# Editing a minibinder against an Anaerolineae methylase

The minibinder covered a patch of an Anaerolineae methylase where strands and neighboring loops formed a largely hydrophobic surface, rimmed by positive charges. All structures and binding changes described here were computed, not observed in experiments.

Target sequence: MDHFEKIYAQRAQEYHRMVAVEDVEQHLLPALGLDGPQDGLKILDLGSGTGRIPLLLHPQPVRLAALDLNRAMLAEQAVQRSALGGSWPLLEGDMRALPFASRWADVVTAGWAIGHLRAWYAQDWQTHMTRILTEMLRVVRPGGRVIIMETLSTGSLTPQPPTPELAEYYAWLENRWGFVRQQISTDYQFPDVDTAVAWTEFFFGAELAEAIRRNAWARLPEWTGVWTLQTPA

Starting binder, 78 residues: MKKWKGYDPEFLEDFYKSIFEYAEKQIEKRKKDPNADTIIFAVLSDPEFQKVYKELLDLLEEGKAEEVKERLKELLSE

Structure prediction before any mutation:
């Protein structure tokens, strides 16, 4: 089982705790273009996990549905949903076969989900990602949007893809599919350096933990890419 | 099934209709090609949602697509 798959299956609460302090300056919501009057927009969040995107969007006047393959992640999202008094449906499903009619959603999002397939399917990742993108484009309405969020860097002051493999995936989104990238600063804010290490090492490993200590990063630099594809009307 | 507390019933009706429109197309694809790899997959995390889905999927597989619409409206009104 891959490092991230194991975390998602076994450590959903720890993962949620970590991501809950990301984006201290609240740059993500404006970058999605969903922070204004968006009355009644239907938003389908894929690879939804513990609910980072639904929790962000819940205060907005939108209608949410969330899909993830992992029951442990959805169970944690249900806890977080309940804490907010939310009621959006949660589906267990594979992004490569969305159980929705064509053109149903106004916006389809995938946050920090699709990029895993670059490693999970190293020899045929384009085939698997093409299935996902085709399904996202099938379900989104004409004139709607598909939005993908991925890490550009963790623990670096400049935005760069974390690996050459992810750089290839990001370029493929842009060059083959026509996604347009925004680059935003989404720093973590921890109470102190020890907490920054304690809450991130299980996920990011010892090299980042050393960098956090060396730089005294209670505020951990993070960059996020937001790829948007606007569908024709 | 009891009334959907705190939920927008118009959205839930629209949501389920989309799922069942998809499911109906997969069922028809399977009839035309019995060897087609068709997966009807919409497993909702909440048991109450699963009950609604299962009841209506059973009706759909019995060829009762028009009854699905009326039954959905009844279930979401309870």
């Amino acid at each position: 089982m891959d490092h991230f798959e194991k975390i998602y299956a076994q450590r959903a609460q720890e993962y949620h705790r970590m991501v809950a302090v990301e984006d201290v300056e609240q740059h993500l919501l404006p970058a999605l273009g969903l922070d204004g009057p968006q009355d009644g927009l239907k938003i389908l969040d894929l690879g939804s996990g513990t609910g980072r995107i639904p929790l962000l969007l819940h205060p907005q006047p939108v209608r949410l549905a969330a899909l993830d393959l992992n029951r442990a992640m959805l169970a944690e999202q249900a806890v977080q949903r309940s804490a907010l008094g939310g009621s959006w449906p949660l589906l267990e499903g594979d992004m490569r076969a969305l159980p929705f009619a064509s053109r149903w959603a106004d916006v389809v999002t995938a946050g920090w989900a699709i990029g895993h397939l670059r490693a999970w399917y190293a020899q045929d990742w384009q085939t698997h990602m093409t299935r996902i993108l085709t399904e996202m484009l099938r379900v989104v309405r004409p004139g709607g949007r598909v939005i993908i969020m991925e890490t550009l860097s963790t623990g670096s002051l400049t935005p760069q893809p974390p690996t050459p493999e992810l750089a290839e995936y990001y370029a493929w989104l842009e060059n083959r599919w026509g996604f347009v990238r925004q680059q935003i600063s989404t720093d973590y804010q921890f109470p102190d350096v020890d907490t920054a290490v304690a809450w991130t090492e299980f996920f990011f490993g010892a090299e980042l933990a050393e960098a956090i200590r060396r730089n005294a990063w209670a505020r951990l630099p993070e960059w996020t890419g937001v790829w948007t594809l606007q569908t024709p009307a | 099934m009891k009334k959907w507390k705190g939920y927008d019933p118009e959205f839930l009706e629209d949501f389920y209709k989309s799922i069942f429109e998809y499911a109906e197309k997969q069922i028809e694809k399977r009839k035309k090609d019995p060897n087609a790899d068709t997966i009807i997959f919409a497993v909702l995390s909440d048991p109450e949602f699963q009950k609604v889905y299962k009841e209506l999927l059973d009706l759909l597989e019995e060829g009762k697509a028009e009854e699905v619409k009326e039954r959905l409206k009844e279930l979401l009104s309870e």

The binder's first helix lay across target Pro89, Leu91, Phe100 and Trp104, while a binder loop made backbone hydrogen bonds to the target strand at Leu90 and Glu92. Each design was made from the best one so far, called the working design, and compared with it. All edits were in the binder.

## The rim of the interface

E10Q+F41M changed Glu10, which grazed target Arg63, and Phe41, which had no lasting target contact. The pair was predicted to be affinity-neutral and was not kept. Neither new side chain held onto the target, which probably explained the indifference, although binder Tyr7 gained packing against target Trp88.

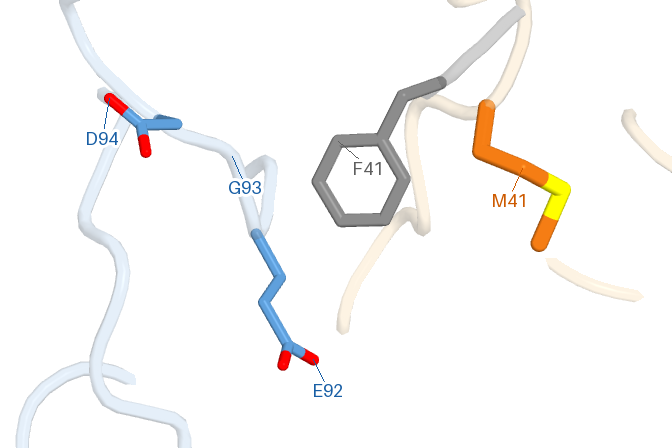
F41M near target Glu92, Gly93 and Asp94, with the old side chain gray, the new one orange and target residues blue. Throughout, dashed lines are the polar contacts of just the one model drawn; the text follows the consensus of the predictions, so the two can differ.

Y7T+I19W+F41L replaced Tyr7, which rested on target Ser87, Ile19, which rested on target Phe100, and the unengaged Phe41. Predicted binding was far looser. Thr7 only brushed the target, Trp19 met target Leu91 and Pro99, and Leu41 reached target Gly93. Binder Ser18 lost its backbone-to-backbone bond with target Ala101, and binder Asp46 its salt bridge to target Arg81. The bulky tryptophan may have displaced the helix, though its effect was not isolated.

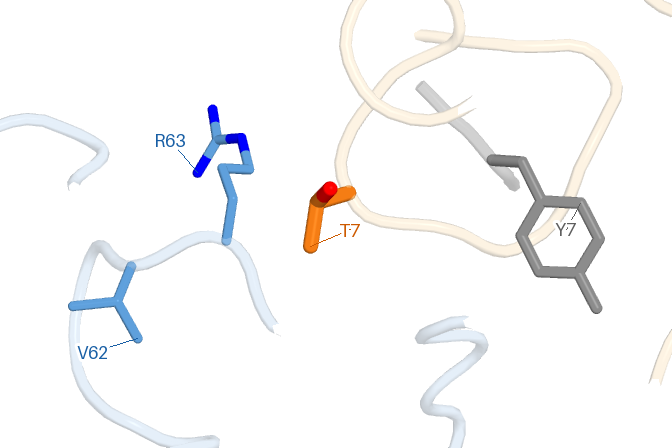
Y7T beside target Val62 and Arg63, with the old binder laid onto the new pose.

G6N+D8W+S45W altered Gly6, which skimmed target Ser87, Asp8, salt-bridged to target Arg63, and Ser45, backbone-bonded to target Leu90. The design was modelled as a poorer binder. Trp45 kept the backbone bond and spread over target Arg71, Leu74, Ala75 and Leu90, but Trp8 gave up the salt bridge. The extra packing apparently did not repay the losses.

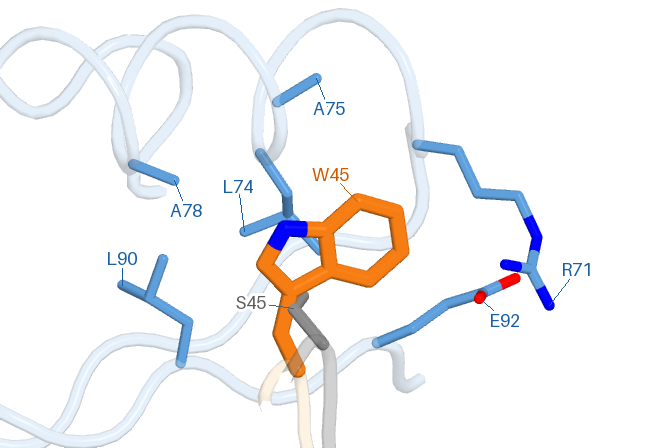
S45W among target Arg71, Leu74, Ala75 and Leu90.

## The hydrophobic center and the adjoining strand

F15L+I19V trimmed two helix residues: Phe15, which sat against target Ala65, Pro89, Leu91, Phe100 and Trp104, and Ile19, against target Phe100. The edits were predicted to be affinity-enhancing and entered the working design. Both smaller side chains kept their partners. Binder Tyr7 gained target Trp88 and Pro89, and binder Tyr16 reached target Leu91, while binder positions 44, 46 and 49 lost contacts. Less bulk may have let the helix settle more comfortably while still burying the hydrophobic surface.

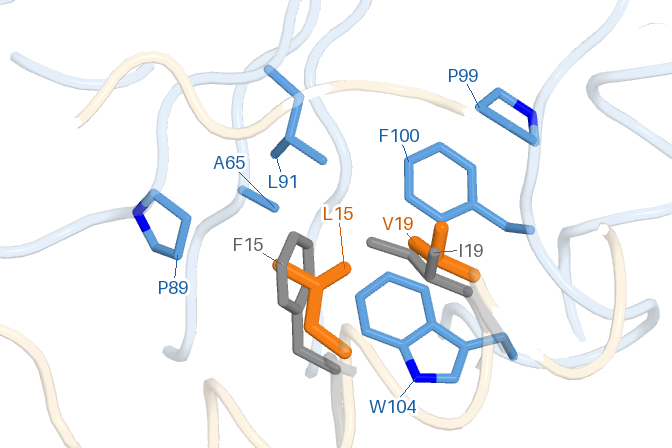
F15L+I19V against target Ala65, Pro89, Leu91, Phe100 and Trp104.

E10S+L12F changed Glu10, lightly touching target Arg63, and Leu12, which leaned on target Pro89. Binding was expected to be much looser. Ser10 hydrogen-bonded to target Arg63, but Phe12 scarcely reached the proline, and binder Leu15 and Tyr16 both left target Leu91. The larger ring perhaps fitted badly, and serine also removed a charge that complemented the arginine.

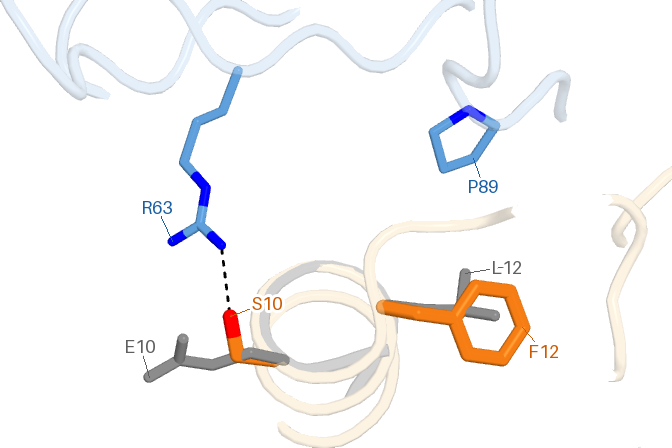
E10S+L12F beside target Arg63 and Pro89.

L44F+S45E+V52I replaced Leu44, then resting on target Pro89, Ser45, bonded to and packed against target Leu90, and Val52, a second-helix residue without stable target contact. This was predicted to be a better binder and became the working design. Phe44 covered target Leu91 as binder Leu15 and Tyr16 withdrew from it, Glu45 preserved the serine's contacts, and binder Val43 added packing on target Glu92. The loop may have fitted the strand better, with glutamate suiting the basic surroundings, but no single edit could be credited.

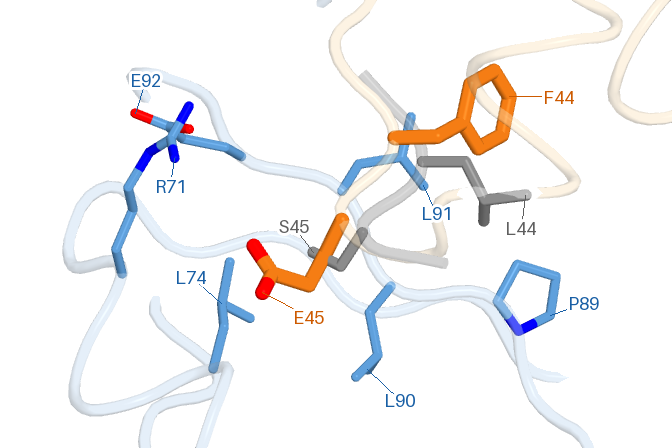
L44F+S45E along target Pro89, Leu90, Leu91 and Glu92, with Arg71 and Leu74.

## Around the approach to the binding loop

K17L+I39N changed Lys17 in the first helix and Ile39 in the loop, neither in steady contact with the target. The pair was predicted to be strongly affinity-reducing. No reliable bound arrangement emerged, and direct contacts did not explain the loss.

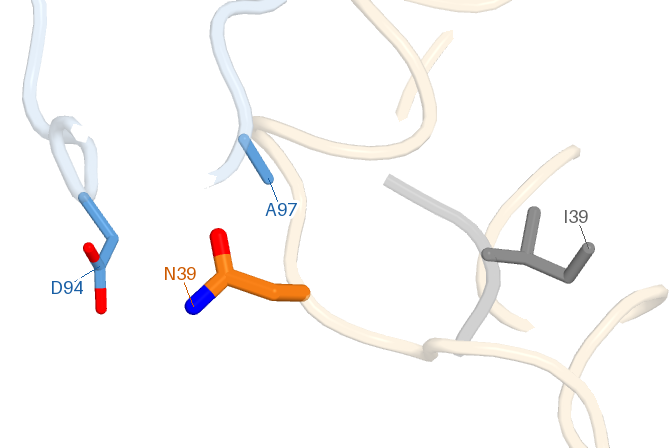
I39N near target Asp94 and Ala97, with the variant laid onto the earlier pose.

I39N+A42V combined the same Ile39 edit with enlargement of Ala42, which lay against target Pro99. Computed binding was far looser, and again the binder could not be placed with confidence. Valine might have crowded the proline, or the shared asparagine might have disturbed the loop.

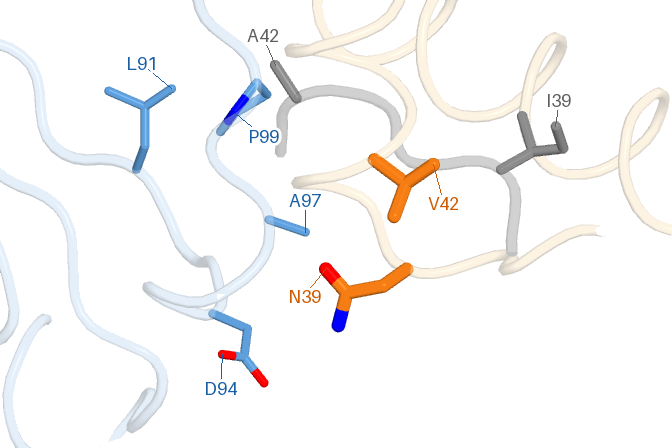
I39N+A42V near target Leu91, Asp94, Ala97 and Pro99, overlaid on the earlier pose.

K25E+I39N+E70D changed Ile39 along with Lys25 in the first helix and Glu70 in the third, all without persistent target contacts. The prediction was a much poorer binder. It adopted a different pose, with Asn39 against target Arg63. I39N was never tested alone, but its recurrence suggested that isoleucine supported the binder's own structure. A residue can matter without touching the target.

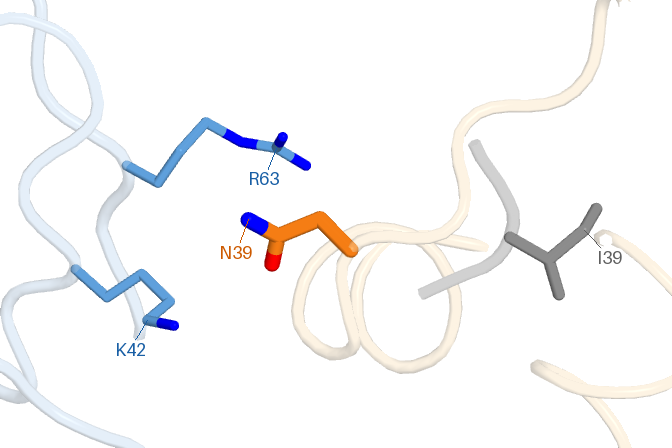
I39N beside target Lys42 and Arg63, with the old binder laid onto the new pose.

## The face of the first helix and the loop before it

Y7T+D14F replaced Tyr7, which by now hydrogen-bonded to target Arg81 and lay along target Ser87, Trp88 and Pro89. It also removed Asp14, which formed a salt bridge with target Lys42 and a hydrogen bond with target Trp104. The edits were computed to be sharply affinity-reducing. No dependable complex was obtained, plausibly because threonine lacked the tyrosine's reach and phenylalanine could supply neither of the aspartate's polar interactions.

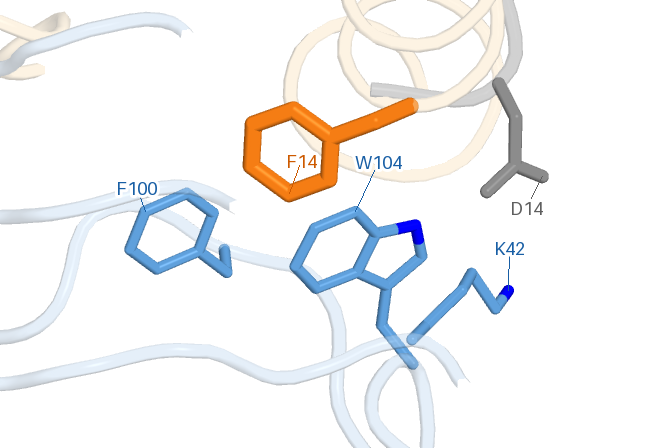
D14F near target Lys42, Phe100 and Trp104, overlaid on the earlier pose.

F11M+S18A changed Phe11, nestled among target Lys42, Arg63, Leu64, Pro89 and Trp104, and Ser18, which touched target Trp104 and bonded to the target Ala101 backbone through both its own backbone and its hydroxyl. Predicted binding was much looser. The pose shifted, with Met11 retaining only target Arg63 and Trp104, and Ala18 lacking the hydroxyl bond. These seemingly mild edits probably weakened two anchors at once.

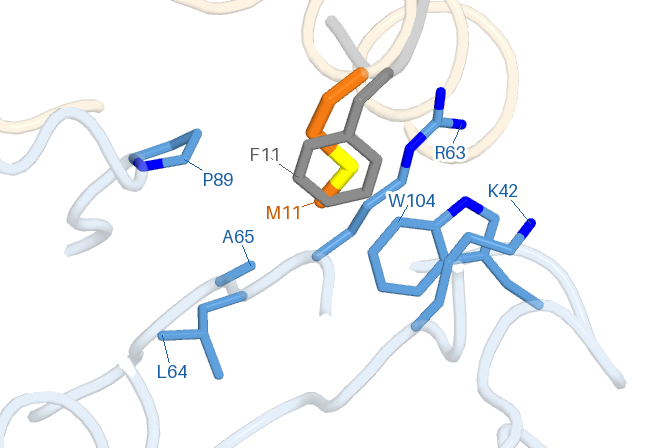
F11M among target Lys42, Arg63, Leu64, Pro89 and Trp104.

D14Q+S18Y+E45V altered three polar sites: Asp14 at target Lys42 and Trp104, Ser18 at target Ala101 and Trp104, and Glu45 at target Leu90. The design was expected to be a far poorer binder, and its placement was too uncertain to assign contacts. Glutamine removed the charge needed for the salt bridge, and tyrosine was probably too large for the serine's niche.

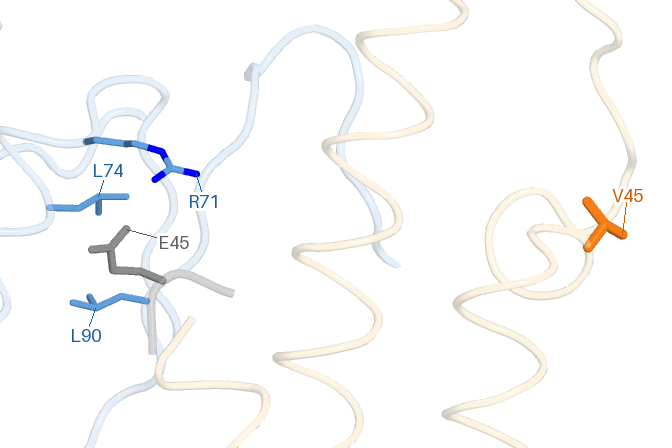
E45V near target Arg71, Leu74 and Leu90, overlaid on the earlier pose.

Y7L+S18F exchanged Tyr7, spanning target Arg81 and the Ser87 to Pro89 loop, and Ser18, bonded to target Ala101. The combination was modelled as severely affinity-reducing, with no trustworthy pose. Each edit removed a hydrogen-bonding hydroxyl, and a ring at position 18 may have blocked the close approach of the two backbones.

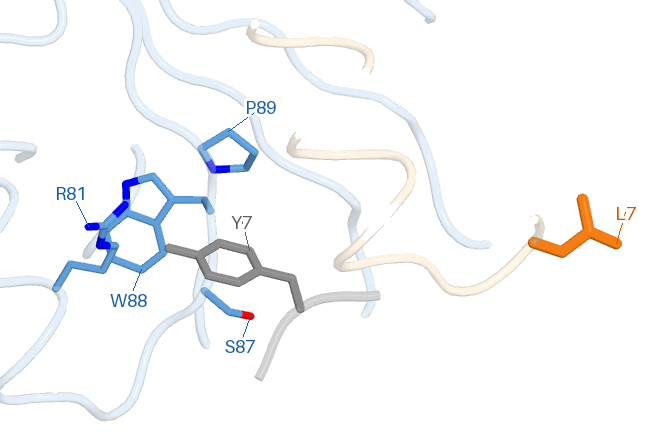
Y7L near target Arg81, Ser87, Trp88 and Pro89, overlaid on the earlier pose.

## Across the loop and helix contacts

F44I+F49R removed the rings of Phe44, on target Leu91, and second-helix Phe49, on target Pro89. Binding was predicted to be far looser. Ile44 packed against target Leu90 and bonded to its backbone, while Arg49 found no stable partner. Farther away, binder Glu10 lost a salt bridge to target Arg63, and binder Ser18 and Glu21 lost contacts with target Ala101. Placing a charge at a hydrophobic contact may have unsettled the wider interface.

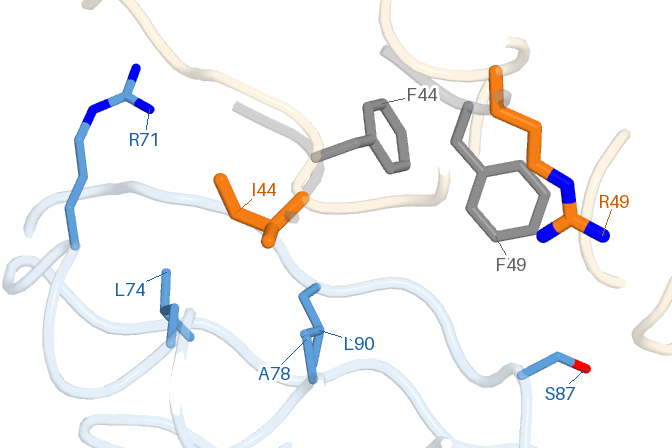
F44I+F49R near target Leu74, Ala78, Ser87 and Leu90, with the old binder laid onto the new pose.

Y22Q+F44I+E45F changed Tyr22, which covered target Leu98, Pro99, Phe100 and Arg138, together with Phe44 on target Leu91 and Glu45 on target Leu90. The result was a poorer binder by prediction. Gln22 kept only target Pro99 and Phe100, and Ile44 hardly touched the strand. Phe45 added target Arg71, Leu74 and Ala75, as tryptophan had earlier, but that patch again seemed unable to offset losses elsewhere.

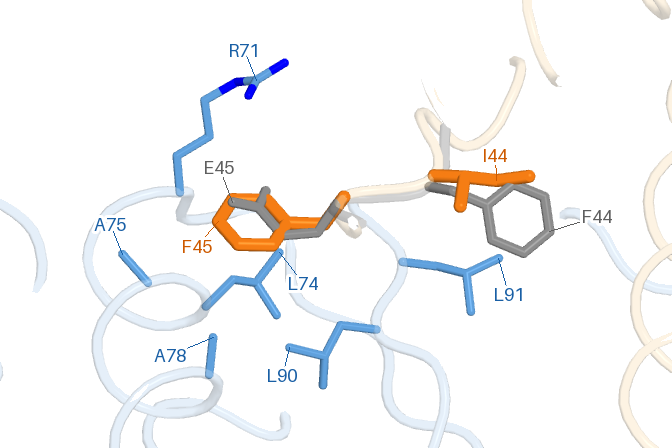
F44I+E45F beside target Arg71, Leu74, Ala75, Leu90 and Leu91.

Y7M+F41I+D46I replaced both partners of target Arg81, the hydrogen-bonded Tyr7 and the salt-bridged Asp46, plus Phe41, which grazed target Pro99. The set was predicted to be affinity-reducing. Met7 still lay on target Ser87 and Pro89, and Ile41 met target Gly93, but Ile46 made no lasting contact and binder Glu45 lost its backbone bond to target Leu90. Giving up these polar links was a likely cause.

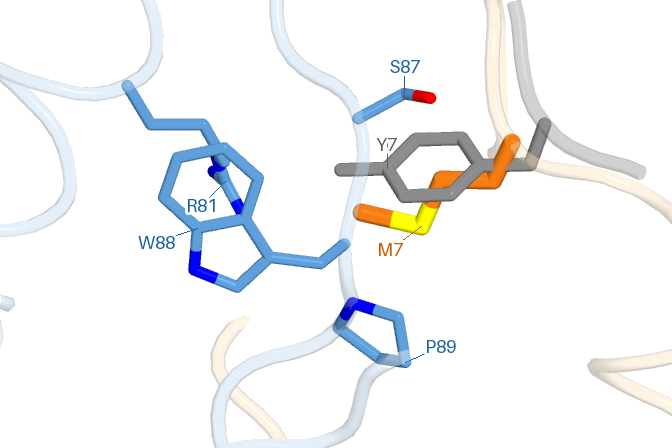
Y7M beside target Arg81, Ser87, Trp88 and Pro89.

F11E+D14P+E21L changed Phe11, seated between target Arg63, Pro89, Trp104 and their neighbors, Asp14, paired with target Lys42 and Trp104, and Glu21, resting on target Ala101. Computed binding was much looser, and no convincing complex formed. Glutamate probably could not replace the ring's packing despite the nearby positive charges, while proline removed a salt-bridging group and could have distorted the helix.

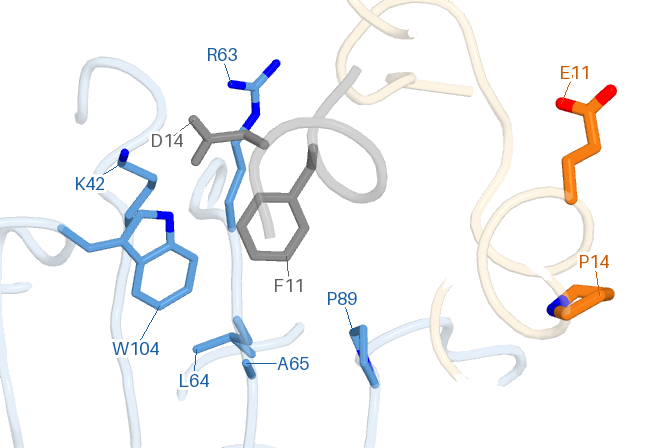
F11E+D14P near target Lys42, Arg63, Pro89 and Trp104, overlaid on the earlier pose.

## The interface as a whole

The best design carried F15L+I19V+L44F+S45E+V52I. It was predicted to bind far better than the starting design, and its interface was modelled with confidence.

Final binder: MKKWKGYDPEFLEDLYKSVFEYAEKQIEKRKKDPNADTIIFAVFEDPEFQKIYKELLDLLEEGKAEEVKERLKELLSE

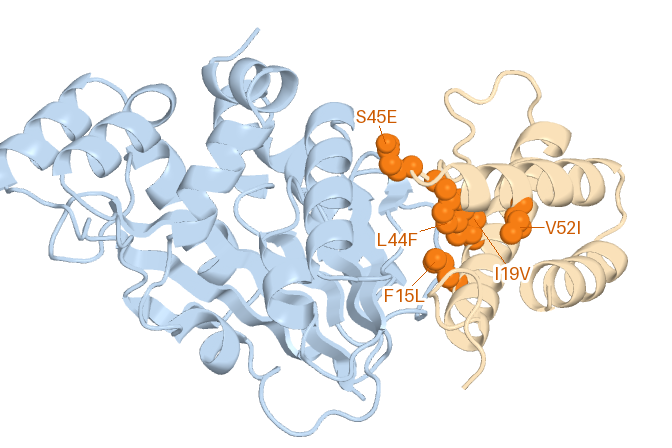
The final complex, with the target pale blue, the binder pale orange and side chains that differ from the start as orange spheres.

Because edits always came in groups, preferences at single positions remained inferences. On the binder's first helix, the predictions favored aromatic residues at 11 and 22, with modest aliphatic ones, Leu15 and Val19, between them over target Phe100. They also favored a small hydroxyl-bearing residue at binder position 18, bonded to the backbone of target Ala101. Beyond that helix, they favored binder Phe44 on target Leu91, binder Phe49 on target Pro89, and backbone bonds from binder Val43 and Glu45 to target Glu92 and Leu90.

At the rim, the favored binder met positive charges with acids: Asp8 and Glu10 for target Arg63, Asp14 for target Lys42, and Asp46, helped by the Tyr7 hydroxyl, for target Arg81. The predictions disfavored designs with large rings at binder positions 12, 18 or 19, charges at 11 or 49, proline at 14, or asparagine in place of Ile39. They likewise disfavored trading established polar links for extra hydrophobic bulk.